The target is an acyltransferase from Flavobacteriales, or possibly one domain of it. The site is a leucine-rich helical stretch at its N-terminus, with lysines at one end and tyrosines at the other, plus a methionine and a lysine from a nearby loop.

Target sequence: MKTVLKALLGDLLYFLTKLVGYLYWNYKGVRITFSCQVAMKAKIAKGCVFTGNSIITEYAEIGAYTYGHNVNINNATLGSYCSLGPDVKIGLDEHPLDKESTHPHFYQKITQNRSIIQDHVWIGTNSVILCGVKIFEHSVIAAGAVVKHDVETRTIVGGVPAQFLKRI

The binder is an 87-residue miniprotein with two helices, and it starts as: HMTEEERRRPREIDRQFERLPRELEKLEEATERLMRVIDKIERHDRRGGPSGDEADRDEREYTEAMDEWHEALERFLEPLREIQRLL

This is the structural model for those sequences.
């Protein structure tokens, strides 16, 4: 009986947190679906659209008219008019390499550098943008790329790790 | 030109949304307290059950935590009901 009550209380909090985010962001002109987990403390400008099971943490800052589906955005600043393909991941936490283990039991949380994505960037589906990367305006990240180095304005990069492909 | 109500209604909605994070945090805290009390009672049951004063303290703590939780839930629901009314 009491184990069931604890599970129900946890599920209720999870539901209420999602409900609050859904109502708040749609009221503020940021369209999200109920399945999203978008922190109220995030900074998201109007006209953005996030669908599917997108996760946007309180550390994210996102400019106007940027959209994504099933995206995961953490410690990052994104500009306006960015196109995020499905399943793009930006600025997720990294584990230190200089401890006894990479398992969190063996270290205190470390500070991550922010990822910075400028305006008009197109990031293809299933791409990963590592912490501390700066992607300059009008650039394109090909699908399935892992970006670990800065990307110059008006270039296309791709691959794992992402490398220069073409200037636009 | 907007009417006075058309100007007042968005500001009133904004005020209710500003309450939500605060009231949700209080509900989270009350929920954590209730869960800790439930965990304690379950540990007593697994150890062969509480007796005497321990059982009385367990019941008082549960009742207090549940009452606080209900109050926190009602306070959280207030701004939601107002937002629904205003939209």
């Amino acid at each position: 009986m009491k184990t069931v009550l604890k599970a129900l209380l946890g599920d209720l909090l999870y539901f209420l947190t999602k409900l609050v985010g859904y109502l708040y962001w749609n009221y503020k002109g940021v369209r999200i679906t109920f399945s999203c987990q978008v922190a109220m403390k995030a900074k998201i400008a109007k006209g953005c659209v996030f669908t599917g099971n997108s996760i946007i943490t309180e550390y994210a800052e996102i400019g106007a008219y940027t959209y994504g589906h099933n995206v995961n955005i953490n410690n990052a600043t994104l500009g306006s008019y960015c196109s995020l393909g499905p399943d793009v991941k930006i600025g997720l936490d990294e584990h230190p390499l200089d401890k006894e283990s990479t398992h969190p039991h063996f270290y205190q949380k470390i500070t991550q550098n922010r990822s910075i994505i400028q305006d008009h960037v197109w990031i293809g589906t299933n791409s990963v943008i590592l912490c501390g990367v700066k992607i300059f305006e009008h650039s394109v990240i090909a699908a399935g790329a892992v970006v670990k180095h800065d990307v110059e304005t008006r270039t296309i990069v791709g691959g794992v790790p992402a490398q220069f492909l073409k200037r636009i | 030109h907007m009417t006075e109500e058309e100007r007042r209604r968005p500001r009133e909605i904004d005020r209710q949304f500003e309450r939500l994070p605060r009231e949700l945090e209080k509900l989270e805290e009350a929920t954590e307290r209730l869960m800790r009390v439930i965990d304690k009672i379950e540990r007593h049951d697994r150890r062969g059950g509480p007796s005497g004063d321990e059982a009385d303290r367990d019941e008082r703590e549960y009742t207090e935590a549940m009452d606080e939780w209900h109050e926190a839930l009602e306070r959280f629901l207030e701004p939601l009901r107002e937002i629904q009314r205003l939209l």

All structures and binding outcomes here come from computation, not measurement. Each step mutates the reference, meaning the best binder so far.

## Step 1: Positions 28, 41 and 80

What happens with Glu28 to Val, Ile41 to Gln and Leu80 to Tyr? The first two residues rest against target Leu13 and Lys2, respectively, and the third grazes target Leu23. The set is predicted to impair binding severely. No reliable bound structure emerges, so contacts cannot explain why.

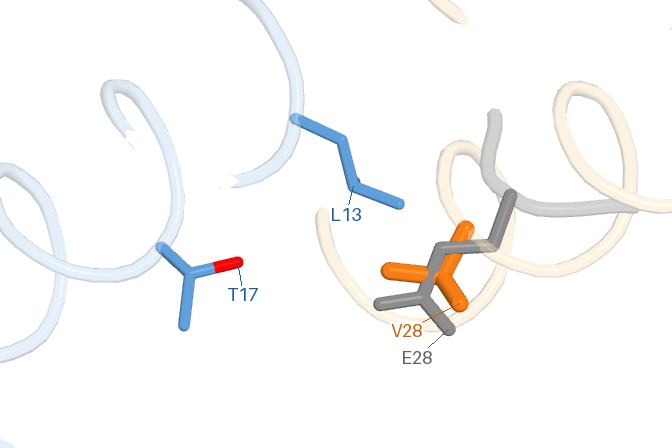
Glu28 to Val near target Leu13 and Thr17, with the old side chain gray, the new one orange and target residues blue. Here and below, any dashes link polar atoms that lie close in one sampled model; the text counts only contacts that most of the models share.

## Step 2: Positions 10, 13 and 17

How do Pro10 to Ile, Ile13 to Val and Phe17 to Trp fare? All three originals meet target Tyr27, Pro10 only faintly, and Phe17 also lies against target Leu23 and Tyr24. This variant is predicted to bind far more weakly. Its placement is uncertain, though the reshaped side chains may fit poorly around the tyrosines.

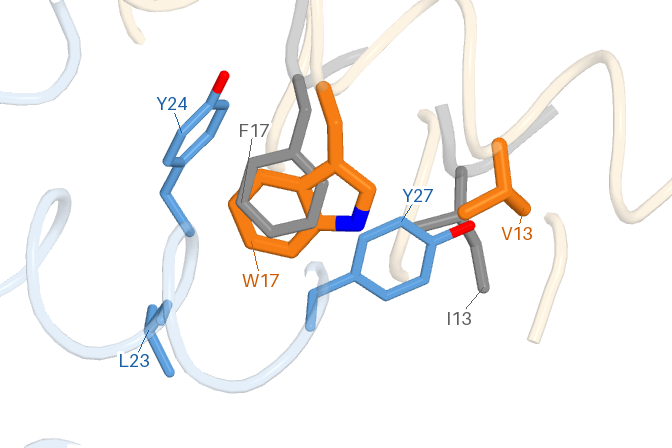
Phe17 to Trp and Ile13 to Val, with target Leu23, Tyr24 and Tyr27.

## Step 3: Positions 14 and 28

What about Asp14 to Asn with Glu28 to Ile? Asp14 hydrogen-bonds to target Tyr27, while Glu28 leans on target Leu13. Predicted binding is much weaker. Without a trustworthy model of the complex, the cause stays open.

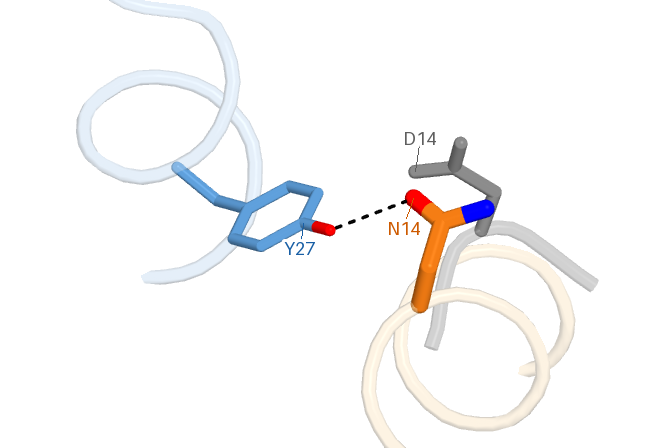
Asp14 to Asn beside target Tyr27.

## Step 4: Two glutamines

What follows from Phe17 to Gln and Glu42 to Gln? Phe17 sits among target Leu23, Tyr24 and Tyr27, while Glu42 touches target Lys2 and hydrogen-bonds to target Thr3. The pair is predicted to impair binding greatly, leaving no dependable pose. Losing the aromatic ring is a plausible cause, but the two effects cannot be separated.

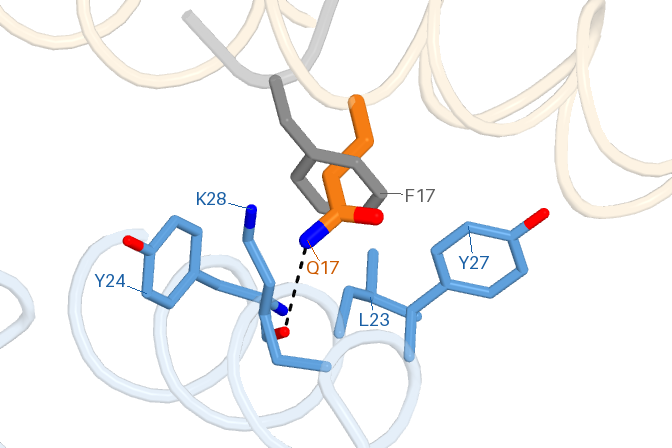
Phe17 to Gln, with target Leu23, Tyr24, Tyr27 and Lys28.

## Step 5: Positions 32 and 69

What do Glu32 to His and Trp69 to Tyr do? Glu32 has no lasting target partner, and Trp69, on the second helix, covers target Leu9 and Leu12. Together they are predicted to improve binding, and this design replaces the start as the reference. His32 brushes target Leu13, and Tyr69 keeps only target Leu9. The smaller ring may fit more easily, but the contacts do not clearly explain the gain.

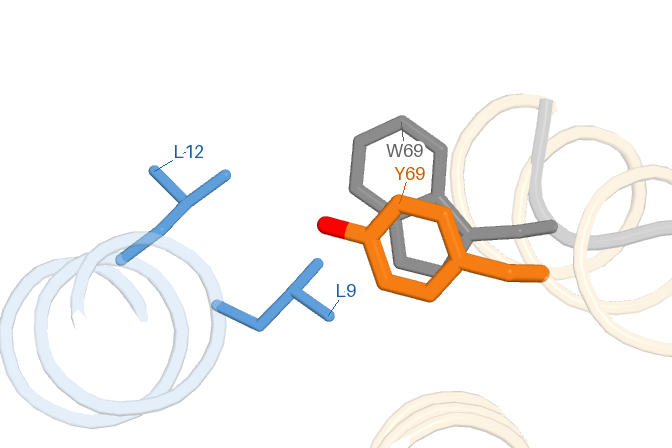
Trp69 to Tyr beside target Leu9 and Leu12.

## Step 6: Positions 41 and 69

How does the binder respond to Ile41 to Phe and Tyr69 to Asp? These residues contact target Lys2 and Leu9, respectively. It is predicted to bind much more weakly. Both replacements only skim their partners, and binder Glu42 loses its hydrogen bond to the target Thr3 backbone, although binder Pro10 gains a backbone bond to target Tyr27. A short, charged aspartate probably suits the leucine poorly.

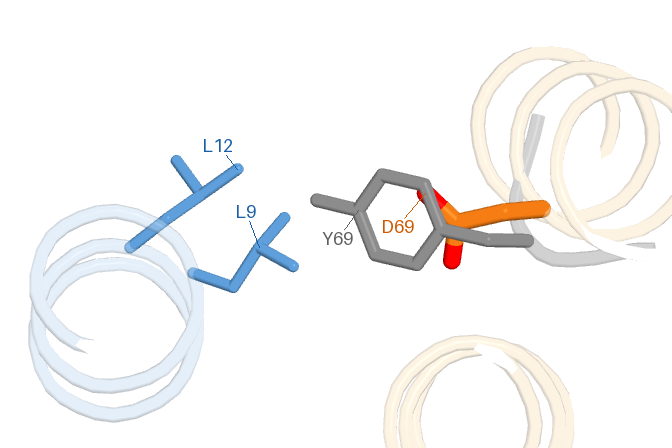
Tyr69 to Asp, with target Leu9 and Leu12.

## Step 7: Position 28 alone

What does Glu28 to Thr change, where the glutamate rests on target Leu13? The mutation is predicted to improve binding and joins the reference. Thr28 keeps that contact, while binder Leu24 gains target Met40 and binder Leu80 gains target Val20. A compact, uncharged residue may let the helices settle better. Val and Ile here accompanied large losses, so either threonine's hydroxyl matters or their companion mutations did the damage.

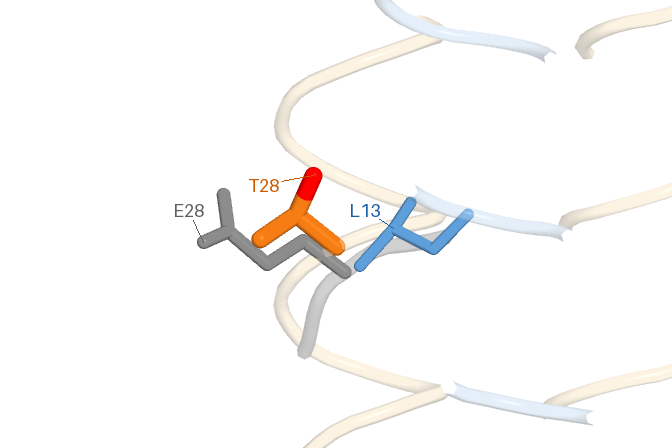
Glu28 to Thr beside target Leu13.

## Step 8: Near the C-terminus

Does Gln84 to Leu matter, at a position with no consistent target contact? Predicted binding is about the same, so the reference stays. Leu84 reaches target Leu23, but the two contacts gained in step 7 disappear, perhaps cancelling any benefit.

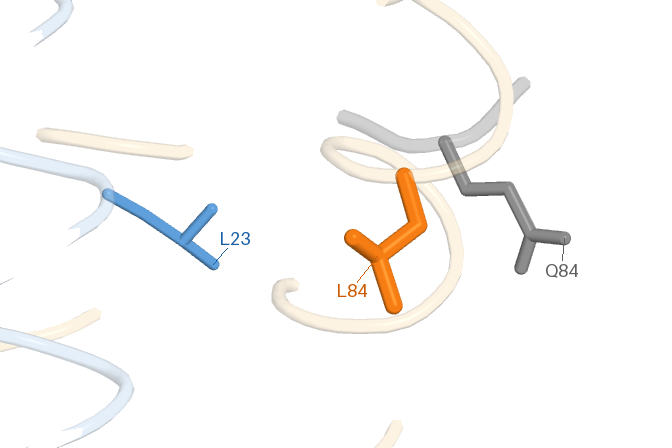
Gln84 to Leu beside target Leu23.

## Step 9: Positions 18 and 24

What comes of Glu18 to Val and Leu24 to Met? Glu18 forms a salt bridge with target Lys28, and Leu24 touches target Thr17 and Met40. The pair is predicted to leave binding essentially unchanged and is not kept. Met24 adds target Leu16 and Val20, the salt bridge disappears, and packing shifts elsewhere. Gains and losses may balance.

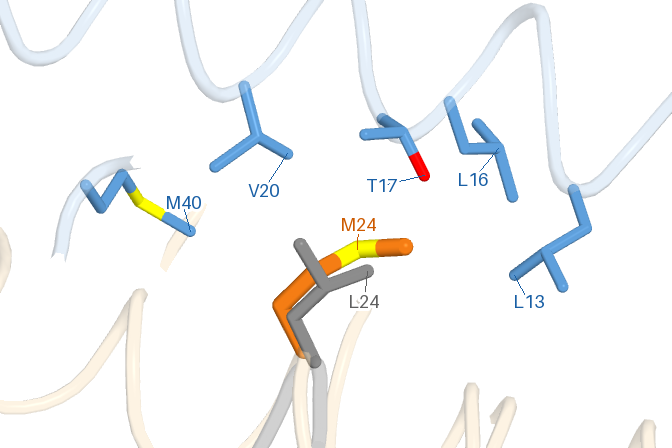
Leu24 to Met among target Leu13, Leu16, Thr17, Val20 and Met40.

## Step 10: Positions 20, 21 and 38

What is the effect of Leu20 to Phe, Pro21 to Ile and Ile38 to Phe? Leu20 meets target Val20 and Met40, Pro21 shares that methionine, and Ile38 meets target Lys2 and Leu5. The trio is predicted to impair binding sharply. Phe20 trades target Met40 for Leu23, Ile21 keeps its partner, and Phe38 adds target Lys6. Binder Leu24 loses target Met40 and binder Tyr62 loses target Lys2 and Leu5, suggesting that the bulk displaces neighbours.

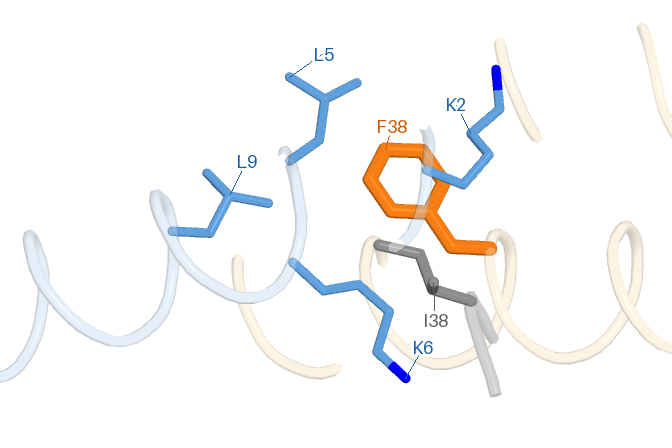
Ile38 to Phe, with target Lys2, Leu5, Lys6 and Leu9.

## Step 11: Positions 10, 25 and 35

Where do Pro10 to Phe, Glu25 to Asp and Met35 to Gln lead? Pro10 grazes target Tyr27, Glu25 forms a salt bridge with target Lys41, and Met35 lies along target Lys6. The result is predicted to bind more tightly and becomes the reference. Those contacts persist, and Gln35 adds a hydrogen bond to the backbone of target Lys6. Its amide may explain the gain, though no variant isolates it.

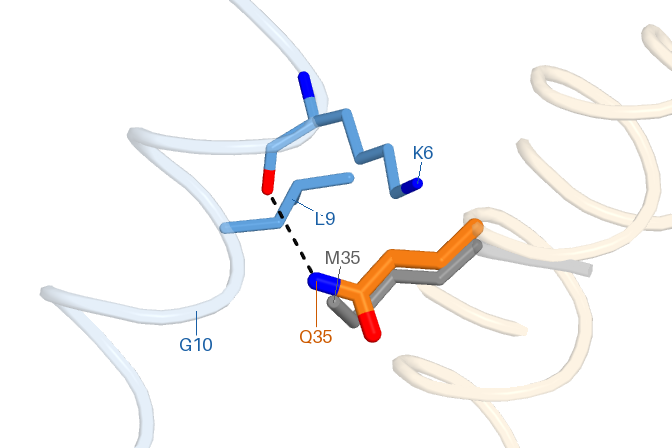
Met35 to Gln, with target Lys6, Leu9 and Gly10.

## Step 12: The connecting loop

Does Ser51 to Thr have an effect? The serine has no stable contact with the target. Binding is predicted to stay level, and the reference stands. Threonine finds no partner either, which is probably why.

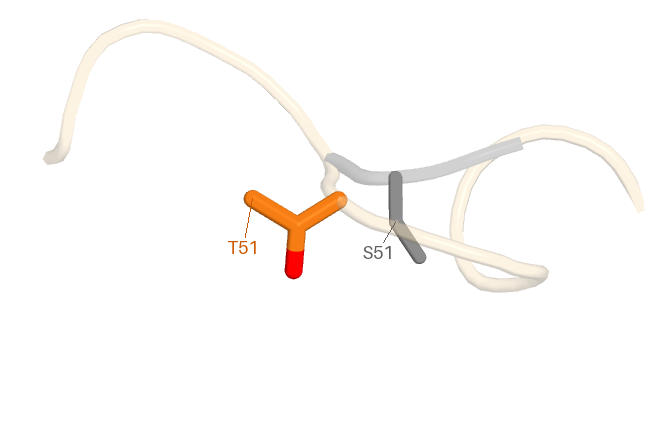
Ser51 to Thr, with no target residue near enough to draw.

## Step 13: Positions 13, 14 and 38

How do Ile13 to Pro, Asp14 to Asn and Ile38 to Met play out? The first two residues engage target Tyr27, and Ile38 touches target Lys2, Leu5 and Lys6. This combination is predicted to bind far more weakly. Pro13 loses the tyrosine, Asn14 keeps its hydrogen bond, and Met38 swaps target Lys2 for Leu9. Some contacts with target Thr3, Met40 and Lys41 also go. Proline lacks a backbone NH and may distort the helix here.

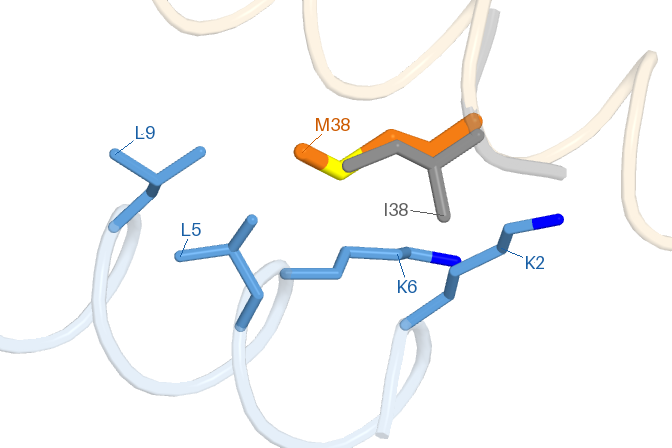
Ile38 to Met, with target Lys2, Leu5, Lys6 and Leu9.

## Step 14: Near the N-terminus

What about the binder's own Thr3 to Ser? This loop residue makes no persistent target contact. No appreciable change in binding is predicted, so threonine stays. Serine likewise remains out of the interface.

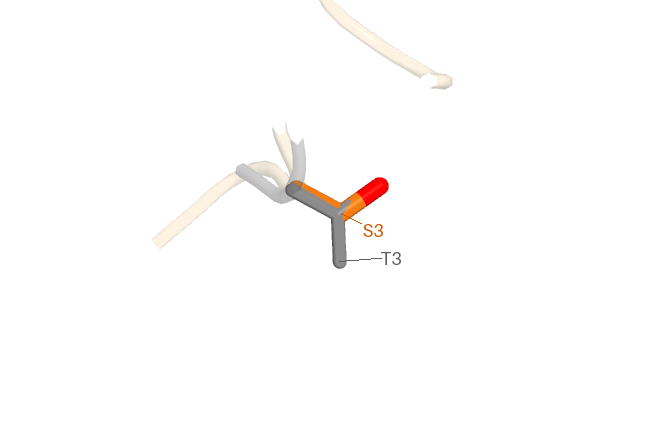
Binder Thr3 to Ser, with no target residue close enough to show.

## Step 15: Position 84 revisited

How does Gln84 to Leu behave in the current reference, where the glutamine still lacks a regular partner? Again it is predicted to make little difference to binding and is dropped. Leu84 meets target Leu23 while binder Leu24 loses target Met40, possibly an even trade.

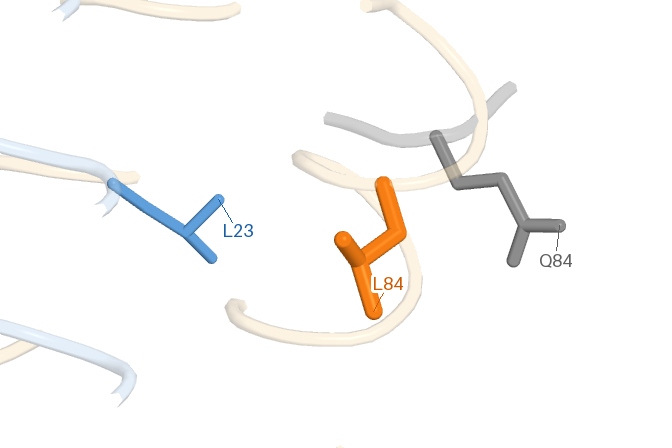
Gln84 to Leu next to target Leu23.

## Step 16: Positions 10, 21 and 27

What results from Phe10 to Met, Pro21 to His and Leu27 to Glu? Phe10 brushes target Tyr27, Pro21 touches target Met40 and Lys41, and Leu27 rests on target Leu13. Predicted binding hardly moves, and the reference holds. Met10 presses against the tyrosine and adds a backbone hydrogen bond, His21 keeps both partners, and Glu27 merely grazes target Leu16. The salt bridge to target Lys41 passes from binder Asp25 to Glu18, one of several shifts that may offset each other.

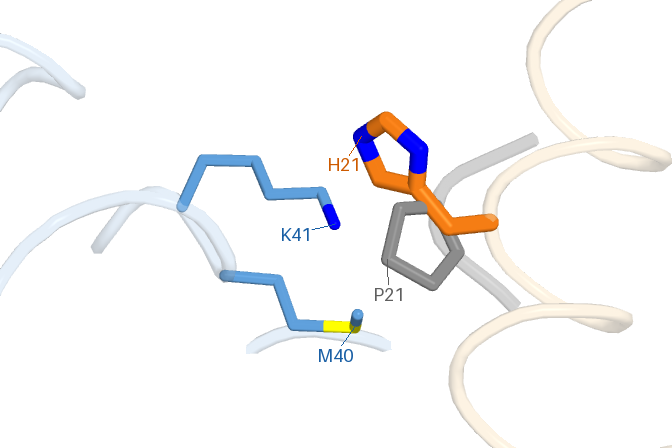
Pro21 to His beside target Met40 and Lys41.

## What this target wants

The best design comes from step 11 and is predicted to bind far more tightly than the start, with a confidently modelled interface. It carries Pro10 to Phe, Glu25 to Asp, Glu28 to Thr, Glu32 to His, Met35 to Gln and Trp69 to Tyr.

Its sequence is: HMTEEERRRFREIDRQFERLPRELDKLTEATHRLQRVIDKIERHDRRGGPSGDEADRDEREYTEAMDEYHEALERFLEPLREIQRLL

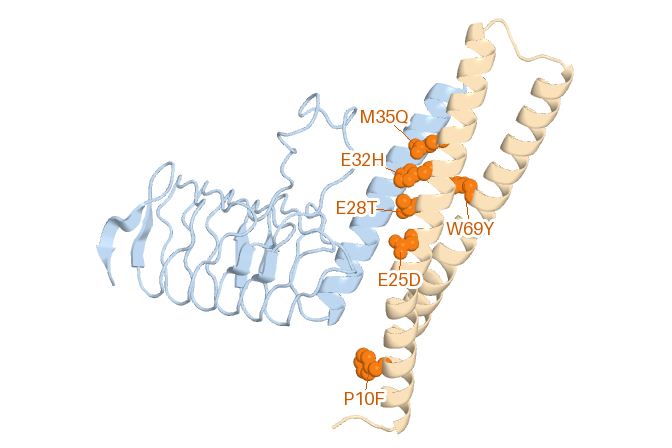
The final complex, with the target pale blue, the binder pale orange and side chains that differ from the start as orange spheres.

The predictions favor a hydrophobic stripe along the target helix. Binder Leu20, Leu24, Leu27, Leu34, Tyr69, Phe76 and Leu80 cover the stretch from target Leu9 to Val20, with small, uncharged Thr28 against target Leu13. Binder Ile13 and Phe17 meet the tyrosine end, while Ile38 and Ile41 meet the lysine end.

Around that stripe, they favor polar partners: binder Asp14 for target Tyr27, binder Asp25 for target Lys41, binder Gln35 and Asp39 for target Lys6, and binder Glu42 for target Thr3.

They disfavor designs that put aspartate at binder position 69, replace Ile13, Phe17 or Ile41, or add bulk at 20, 21 and 38 together. Each of those warnings comes from combined mutations, so it applies most firmly to the combinations tried.